# Shaping a minibinder against 1,4-dihydroxy-2-naphthoyl-CoA hydrolase

The surface covered by this 65-residue minibinder lay along an exposed strand of 1,4-dihydroxy-2-naphthoyl-CoA hydrolase from Cyanobacteriota, taking in nearby loops and part of a helix. The binder paired its first strand with the target's and set its two helices against the surrounding residues. All structures and binding outcomes described here were computed, not measured.

Target sequence: MMIYYRTVRLGDTDAAGVVYFATALSICHEAYEASLEQAYINLRKFFNDPEQAIPIVHGEIDFFRPLFCGEKLEIHLLARQLKDSEFEIEYQIFKGSSEGEKAARALTRHVCINPISRQRSRLPDLMVQWLARINTTESERLY

Starting binder: GYRYILRFYREGNYYVIRVTAPNGKEVVKRKPADPDDGEYYYQENIEKLRKKYFSKDKMAKLLRQ

In silico complex, binder last:
């Protein structure tokens, strides 16, 4: 499991002062990116690879409580492989520490695609290694 | 507090965003998928749906009812 720490910014909120769902998913994507870096994946190469794309093809977010500017979040990430070309990330979003309130849960499903053929392809070894690392019972802090 | 759930996905020939609001009402918006798109274009098409029907202002209104 990996843990991402993030303070809610004013720009993350709407006119009523609560976090907008697309911004919450973008914050989850920050945590995903940080987890890739923790596993020594070069983000520029990974996200600009002309032969490999790993887009999101399903997502959900379940809000239990609103999130407000200035709140400190702990975002806990777990991931599992679903198929040779497909994995899923689950995010648990807590206000304060993991002993604090669970404010939201998000889930994203990712598929590996060759952009030239536009067909599914096997997850590269570095992603399989990342999946193995994120699925350990020990927590890792992300920066 | 309030609870709501948002999901986005492709179902058959449509991109879909589905929101269940705190009052239990469901809002579903769809966009036809190009048969040739495949999964590579999912995020772009979902973004178009989000911007059209579930922008920041539109979501705020939906959630405050």
């Amino acid at each position: 499991m990996m843990i991402y720490y993030r303070t809610v910014r004013l720009g993350d909120t709407d006119a009523a002062g609560v976090v907008y769902f697309a911004t919450a998913l973008s914050i989850c994507h920050e945590a995903y990116e940080a987890s890739l870096e923790q596993a020594y994946i070069n983000l520029r190469k990974f996200f600009n690879d002309p032969e490999q794309a790993i887009p999101i093809v399903h997502g959900e977010i379940d809000f239990f409580r609103p999130l407000f500017c200035g709140e400190k979040l702990e975002i806990h990430l777990l991931a599992r492989q679903l198929k040779d070309s497909e994995f899923e990330i689950e995010y648990q979003i807590f206000k304060g520490s993991s002993e604090g309130e669970k404010a939201a849960r998000a889930l994203t499903r990712h598929v590996c695609i060759n952009p030239i053929s536009r067909q599914r392809s096997r997850l590269p070894d570095l992603m399989v290694q990342w999946l193995a690392r994120i699925n350990t019972t020990e927590s890792e802090r992300l920066y | 507090g309030y609870r709501y759930i948002l999901r986005f996905y492709r179902e058959g020939n449509y991109y879909v965003i589905r929101v269940t609001a705190p009052n239990g009402k469901e809002v579903v918006k769809r966009k036809p998928a190009d048969p040739d798109d495949g999964e590579y274009y999912y995020q772009e098409n979902i973004e178009k749906l989000r911007k059209k029907y579930f922008s920041k202002d539109k979501m705020a209104k939906l959630l405050r009812q």

Each trial made substitutions in the template, the best design at that point, and was compared with it.

## The first helix and the paired strands

Trial 1 put glutamate in place of Tyr40, and predicted affinity fell sharply. From the first helix, the tyrosine had rested on the target's Ala53, Ile113 and Pro115, whereas glutamate kept only Ile113. A charged group probably suited this nonpolar patch poorly.

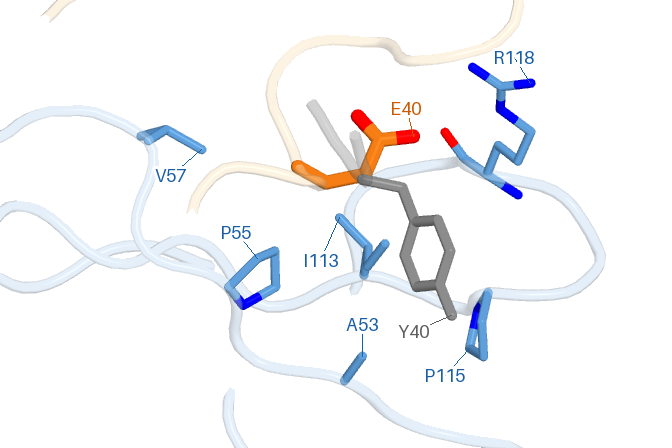
Glutamate (orange) in place of Tyr40 (gray), with target residues including Ala53, Ile113 and Pro115 in blue. In every panel, a dashed line is a polar contact in that particular model; only those that persist from model to model count as bonds in the text.

With methionine in place of Tyr40 and tyrosine in place of Gln43, trial 2 ranked far worse. Methionine only grazed the target. The new tyrosine reached the target's Leu25 and His29 but lacked glutamine's hydrogen bond to the Ile56 backbone. Either loss could have mattered.

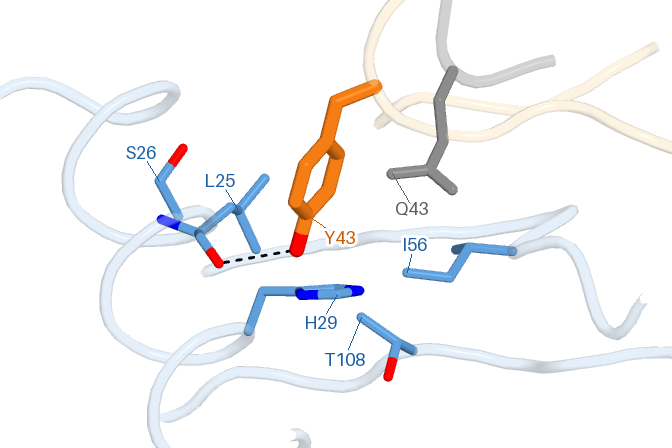
Tyrosine in place of Gln43 near target Leu25, His29 and Ile56, with the old binder overlaid on the new pose.

Trial 3 placed prolines at Leu6 and Arg7, and computed binding went down steeply. Leu6 had shared a backbone hydrogen bond with target Ile61, while Arg7 lay against target Glu60. The variant could not be positioned reliably. Proline has no backbone NH and fits strands poorly, so it plausibly disrupted the pairing.

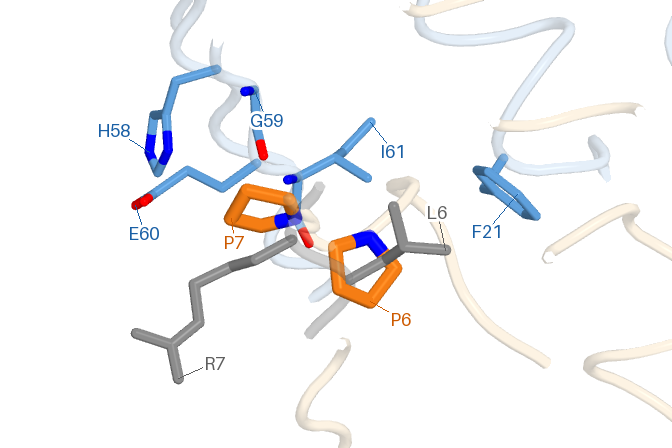
Prolines in place of Leu6 and Arg7, overlaid on the earlier pose beside target Phe21, Glu60 and Ile61.

Phenylalanine in place of Leu6, valine in place of Tyr40 and tyrosine in place of Ser55 were predicted to diminish binding greatly in trial 4. Phenylalanine added a contact with target Phe63, but the short valine reached only target Ile113, and loop position 55 still just brushed target Tyr20. The binder's Arg50 also lost its hydrogen bond to that tyrosine.

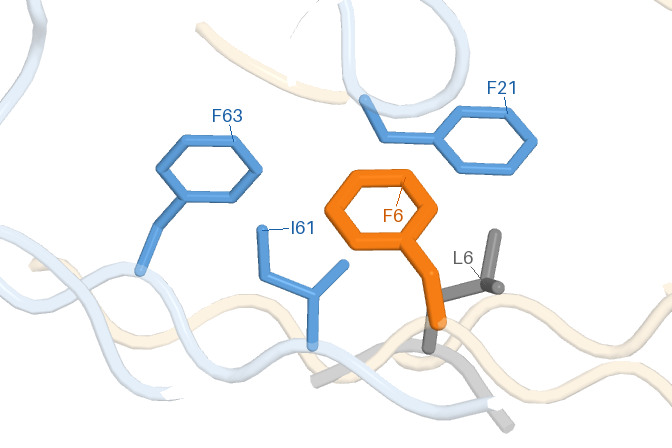
Phenylalanine in place of Leu6, beside target Phe21, Ile61 and Phe63.

Trial 5, with aspartate in place of Glu39 and proline in place of Gln43, ranked much worse. Glu39 had touched the target's Val57 and Val111 and formed a salt bridge with its Arg120. Neither new residue held a lasting contact, and the binder shifted. Aspartate may have been too short, and proline may have distorted the helix.

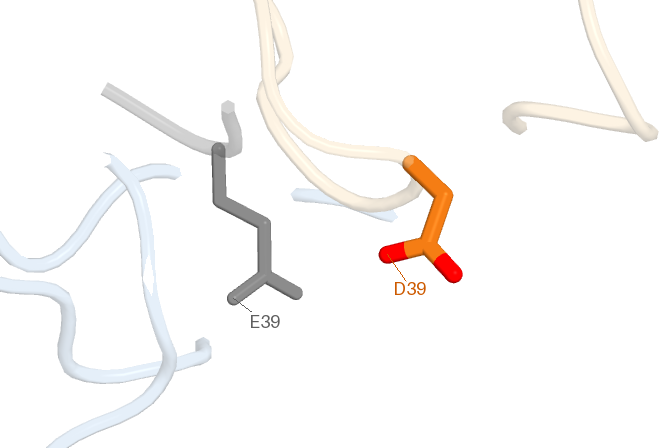
Aspartate in place of Glu39, with the old binder overlaid on the new pose.

Trial 6 used glutamine in place of Tyr2 and histidine in place of Tyr42, and predicted affinity fell a long way. The tyrosines, in the opening loop and first helix, had covered target Pro66 and Val57 respectively. Their smaller, polar replacements scarcely met the target, the binder moved, and its Glu39 salt bridge disappeared.

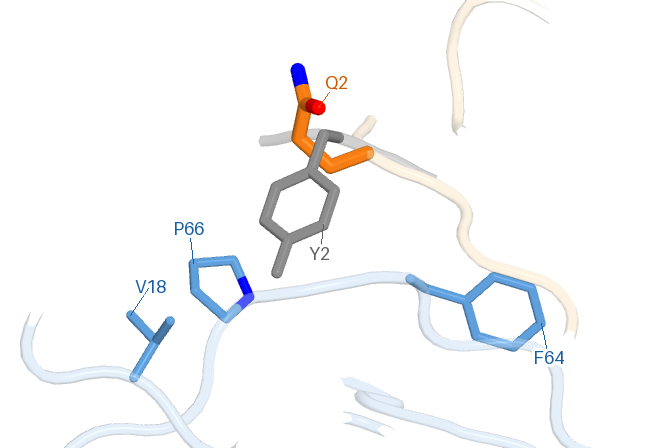
Glutamine in place of Tyr2, near target Val18, Phe64 and Pro66.

Serine in place of Glu39, alone in trial 7, sent computed binding far down. The bridge to target Arg120 and the contacts with target Val57 and Val111 vanished as the binder shifted. This suggested that glutamate's reach and charge helped seat the helix.

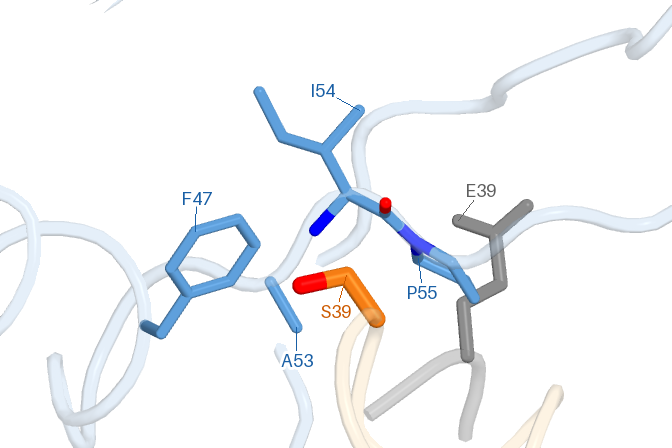
Serine in place of Glu39 near target Ala53, Ile54 and Pro55, with the old binder overlaid on the new pose.

## Both helices and the first strand

Trial 8 combined valine in place of Gln43 with leucine in place of Lys56 and ranked far worse. From the second helix, lysine had hydrogen-bonded to the target's Thr13 backbone and touched its Asp14 and Tyr20; leucine kept only Tyr20. Valine still touched target Ile56, but neither nonpolar side chain could form a hydrogen bond, and the binder moved.

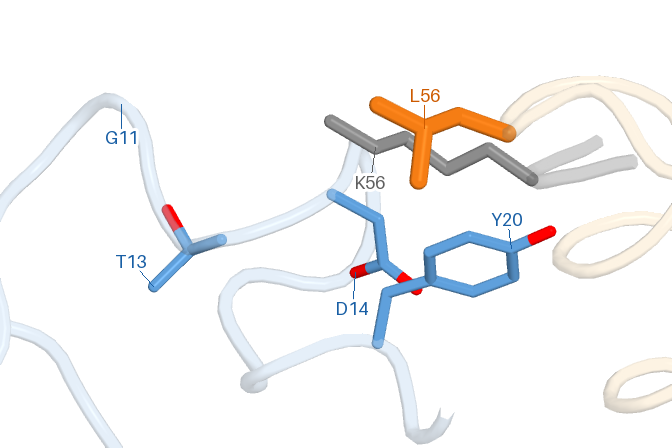
Leucine in place of Lys56, beside target Thr13, Asp14 and Tyr20.

In trial 9, threonine in place of Phe8 and valine in place of Glu39 were predicted to diminish binding. Threonine preserved the strand pairing at target Gly59 and added hydrogen bonds, but gave up the ring's contacts with target Leu25 and Ile56. Valine met target Val57 and Ile113 but had no charge to offer Arg120.

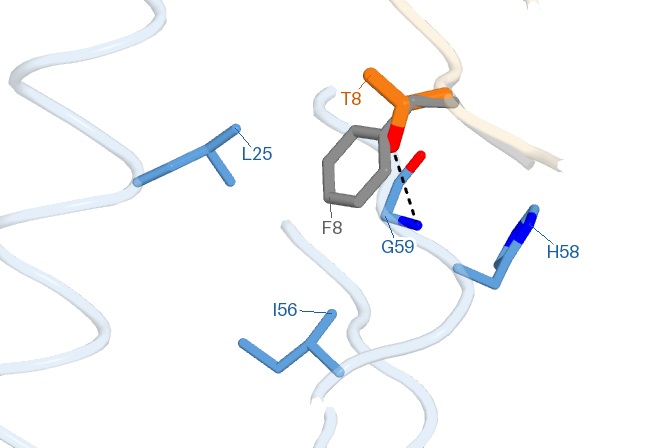
Threonine in place of Phe8, among target Leu25, Ile56, His58 and Gly59.

Trial 10 introduced phenylalanine in place of both Arg3 and Lys56, with histidine in place of Ile5, and predicted affinity fell sharply. No dependable placement emerged. Removing Arg3's salt bridge to target Asp62, Ile5's contact with the same residue or Lys56's hydrogen bond could each have contributed.

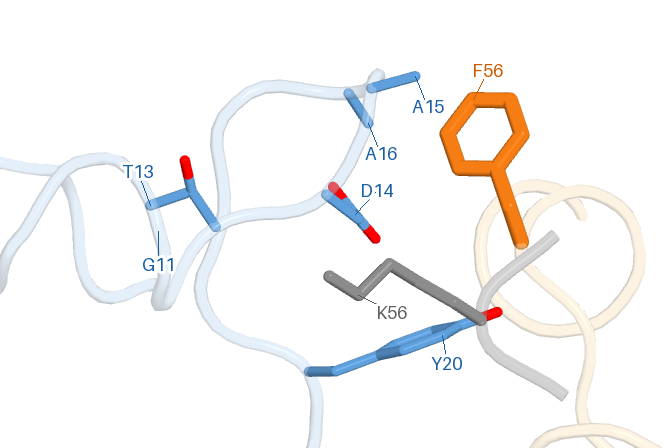
Phenylalanine in place of Lys56, near target Thr13, Asp14 and Tyr20.

## The binder's sheet and the adjoining helix

Leucine in place of Ala21 ranked better in trial 11. Neither residue, on the second strand, made a lasting target contact. Elsewhere, binder Tyr2 gained a contact with target Phe63, and binder Phe8 and Lys56 gained backbone hydrogen bonds to target His58 and Tyr20. The effect was presumably indirect, perhaps through packing within the binder. Leu21 entered the template.

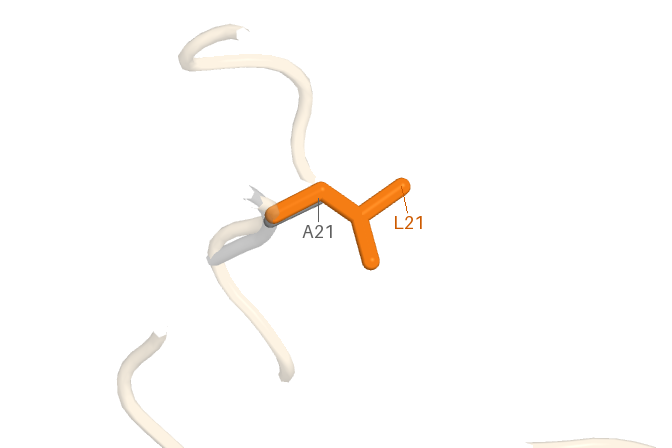
Leucine in place of the binder's Ala21.

Trial 12 put aspartate in place of Tyr4 and phenylalanine in place of Tyr42, and computed binding went up. Aspartate kept the backbone pairing with target Phe63. Phenylalanine gave up a hydrogen bond to the target's Val57 backbone but touched His58 as well as Ile56 and Val57. Binder Arg7 gained a salt bridge to target Asp62, although it also neared the like-charged target Arg105. Neither substitution could be credited alone, and both were carried forward.

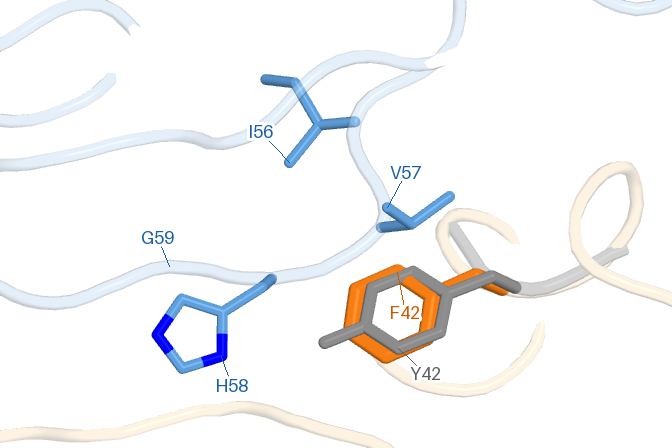
Phenylalanine in place of Tyr42, beside target Ile56, Val57 and His58.

With tyrosine back in place of Asp4, serine in place of Ile5 and glutamate in place of Tyr41, predicted affinity rose in trial 13. The two strand positions kept their contacts with target Phe63 and Asp62. Glutamate turned a hydrogen bond with target Arg118 into a salt bridge, and the backbone of binder Asp36 also bonded to that arginine. Charge pairing was a plausible cause, though not isolated. All three substitutions joined the template.

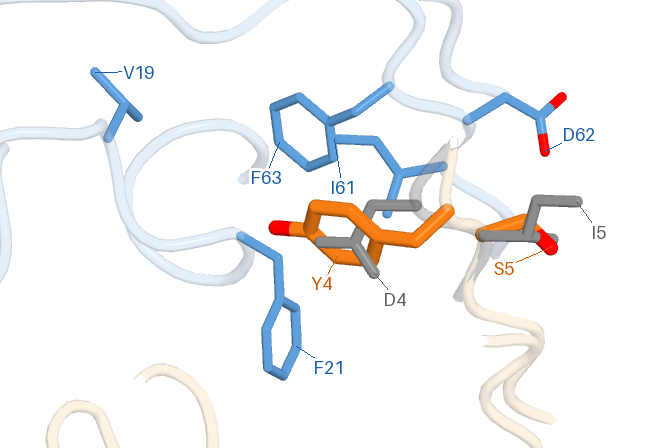
Tyrosine in place of Asp4 and serine in place of Ile5, near target Phe21, Asp62 and Phe63.

## The loops and side chains around the strand pair

Trial 14 tried methionine in place of Ser55 and ranked about the same. Both residues, in the loop between the helices, only skimmed target Tyr20, so the longer side chain apparently found little to hold. The template kept serine.

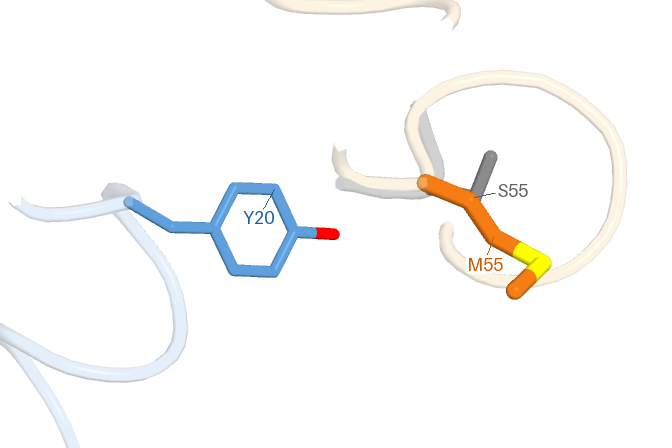
Methionine in place of Ser55, beside target Tyr20.

Leucine in place of Phe8 left computed binding essentially level in trial 15 and was not retained. Contacts with target Leu25 and His58 disappeared, while the backbone bond to target Gly59 survived. A smaller hydrophobic side chain seemed sufficient here.

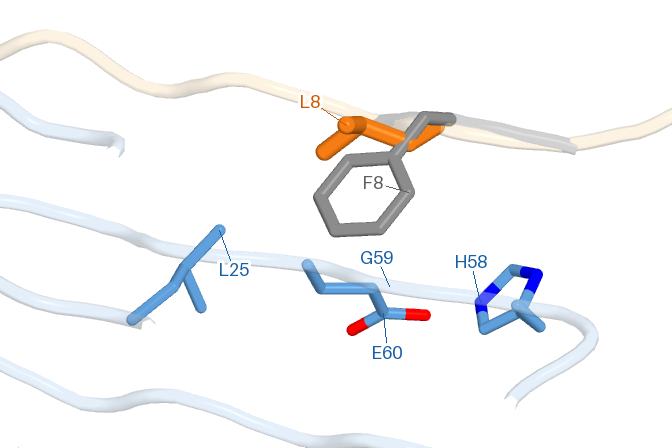
Leucine in place of Phe8, near target Leu25, His58 and Gly59.

Trial 16 brought valine in place of Leu6, aspartate in place of Lys52 and phenylalanine in place of Met59, with little change in predicted affinity. Valine still met target Phe21 and Ile61, and phenylalanine still covered target Tyr20 and Phe21, so both sites stayed hydrophobic. Position 52 had no consistent target contact either way. The template stood.

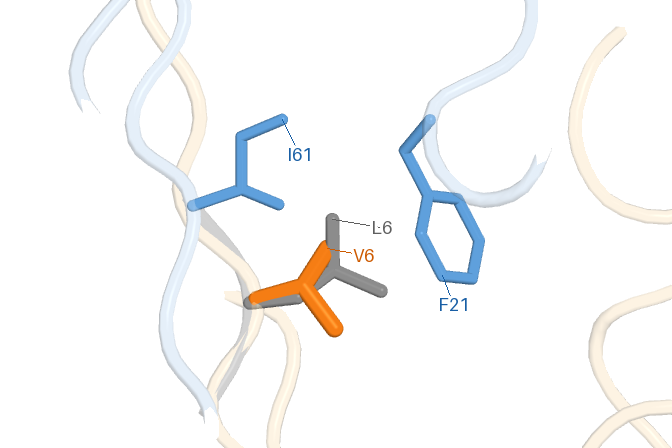
Valine in place of Leu6, beside target Phe21 and Ile61.

Phenylalanine in place of Tyr2, with glutamine in place of both Asp36 and Tyr40, ranked alongside the template in trial 17 and did not replace it. The ring kept its contacts and added target Val18, while position 36 still bonded to target Arg118 through its backbone. Gln40 lay against target Ile113 and Pro115, hinting that glutamate's charge had been the problem in trial 1, though the surrounding sequence differed.

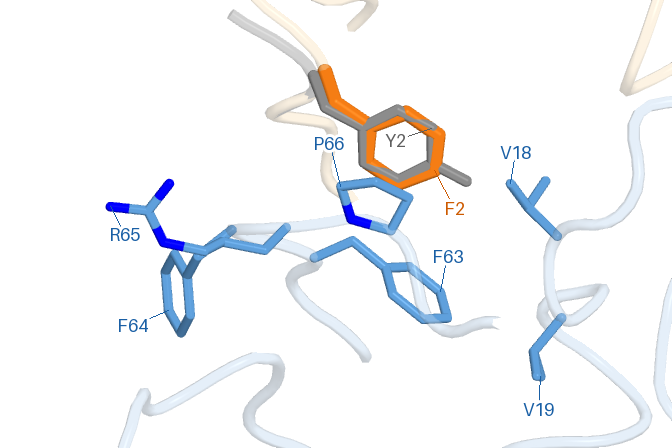
Phenylalanine in place of Tyr2, among target Val18, Phe63, Arg65 and Pro66.

Trial 18 put asparagine in place of Tyr4 and phenylalanine in place of Tyr9, and computed binding held steady. Like tyrosine and aspartate, asparagine paired with target Phe63 through its backbone, which may explain this position's tolerance. Position 9 hardly reached target His58 with either ring. Neither substitution was kept.

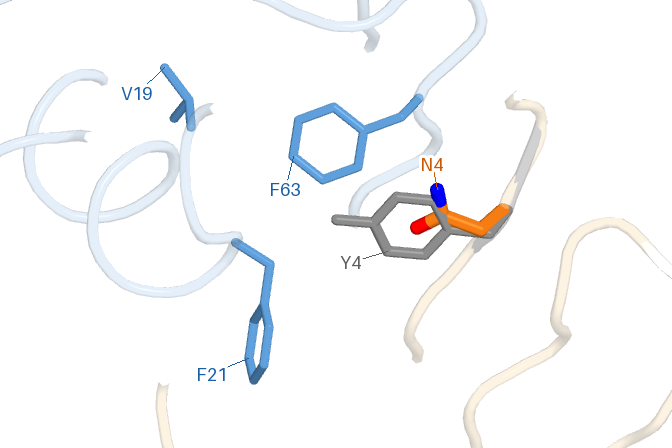
Asparagine in place of Tyr4, near target Val19, Phe21 and Phe63.

With glutamate in place of Arg3 and aspartate in place of Glu41, trial 19 ranked about equally, leaving the template unchanged. Arg3 no longer formed a salt bridge in this template, and glutamate preserved its contact with target Phe64. Aspartate maintained the bridge to target Arg118, suggesting that either acid could serve.

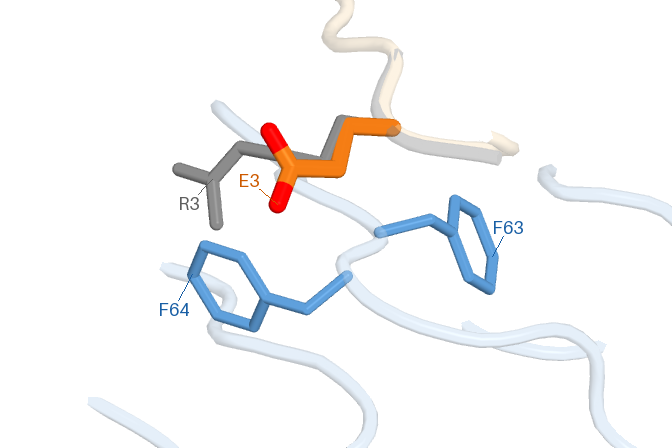
Glutamate in place of Arg3, beside target Phe63 and Phe64.

## The whole interface

The best design came from trial 13 and ranked far better than the start, with a confidently predicted interface. It carried serine in place of Ile5, leucine in place of Ala21, glutamate in place of Tyr41 and phenylalanine in place of Tyr42.

Final binder: GYRYSLRFYREGNYYVIRVTLPNGKEVVKRKPADPDDGEYEFQENIEKLRKKYFSKDKMAKLLRQ

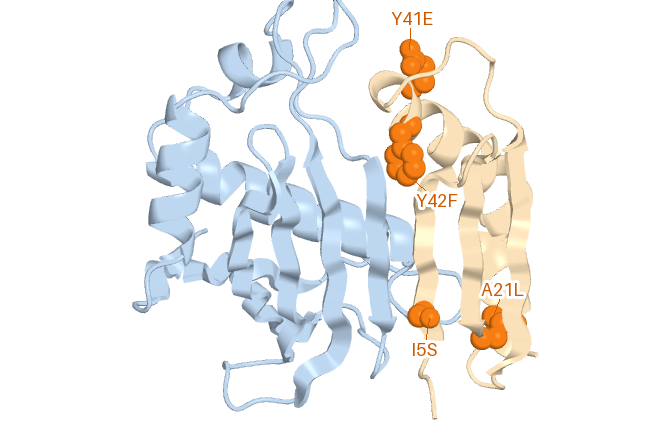
The final complex, with the target pale blue, the binder pale orange and side chains that differ from the start as orange spheres.

The predictions favored a binder strand paired through positions 4, 6 and 8 with target Phe63, Ile61 and Gly59, with hydrophobic side chains at 6 and 8, an aromatic ring at 2 and leucine at 21 away from the interface. On the first helix, they favored glutamate at 39 for target Arg120, an acid at 41 for target Arg118, tyrosine or perhaps glutamine at 40, phenylalanine at 42 and a hydrogen-bonding glutamine at 43. On the second, the best-ranked designs kept Lys56 near target Thr13 and a hydrophobic residue at 59 over target Tyr20 and Phe21.

The clearest things to avoid were glutamate at 40 and serine at 39, each tested alone. Less directly, the predictions for combined substitutions argued against proline in the paired strand or first helix, and against removing the side-chain hydrogen bonds at 43 and 56.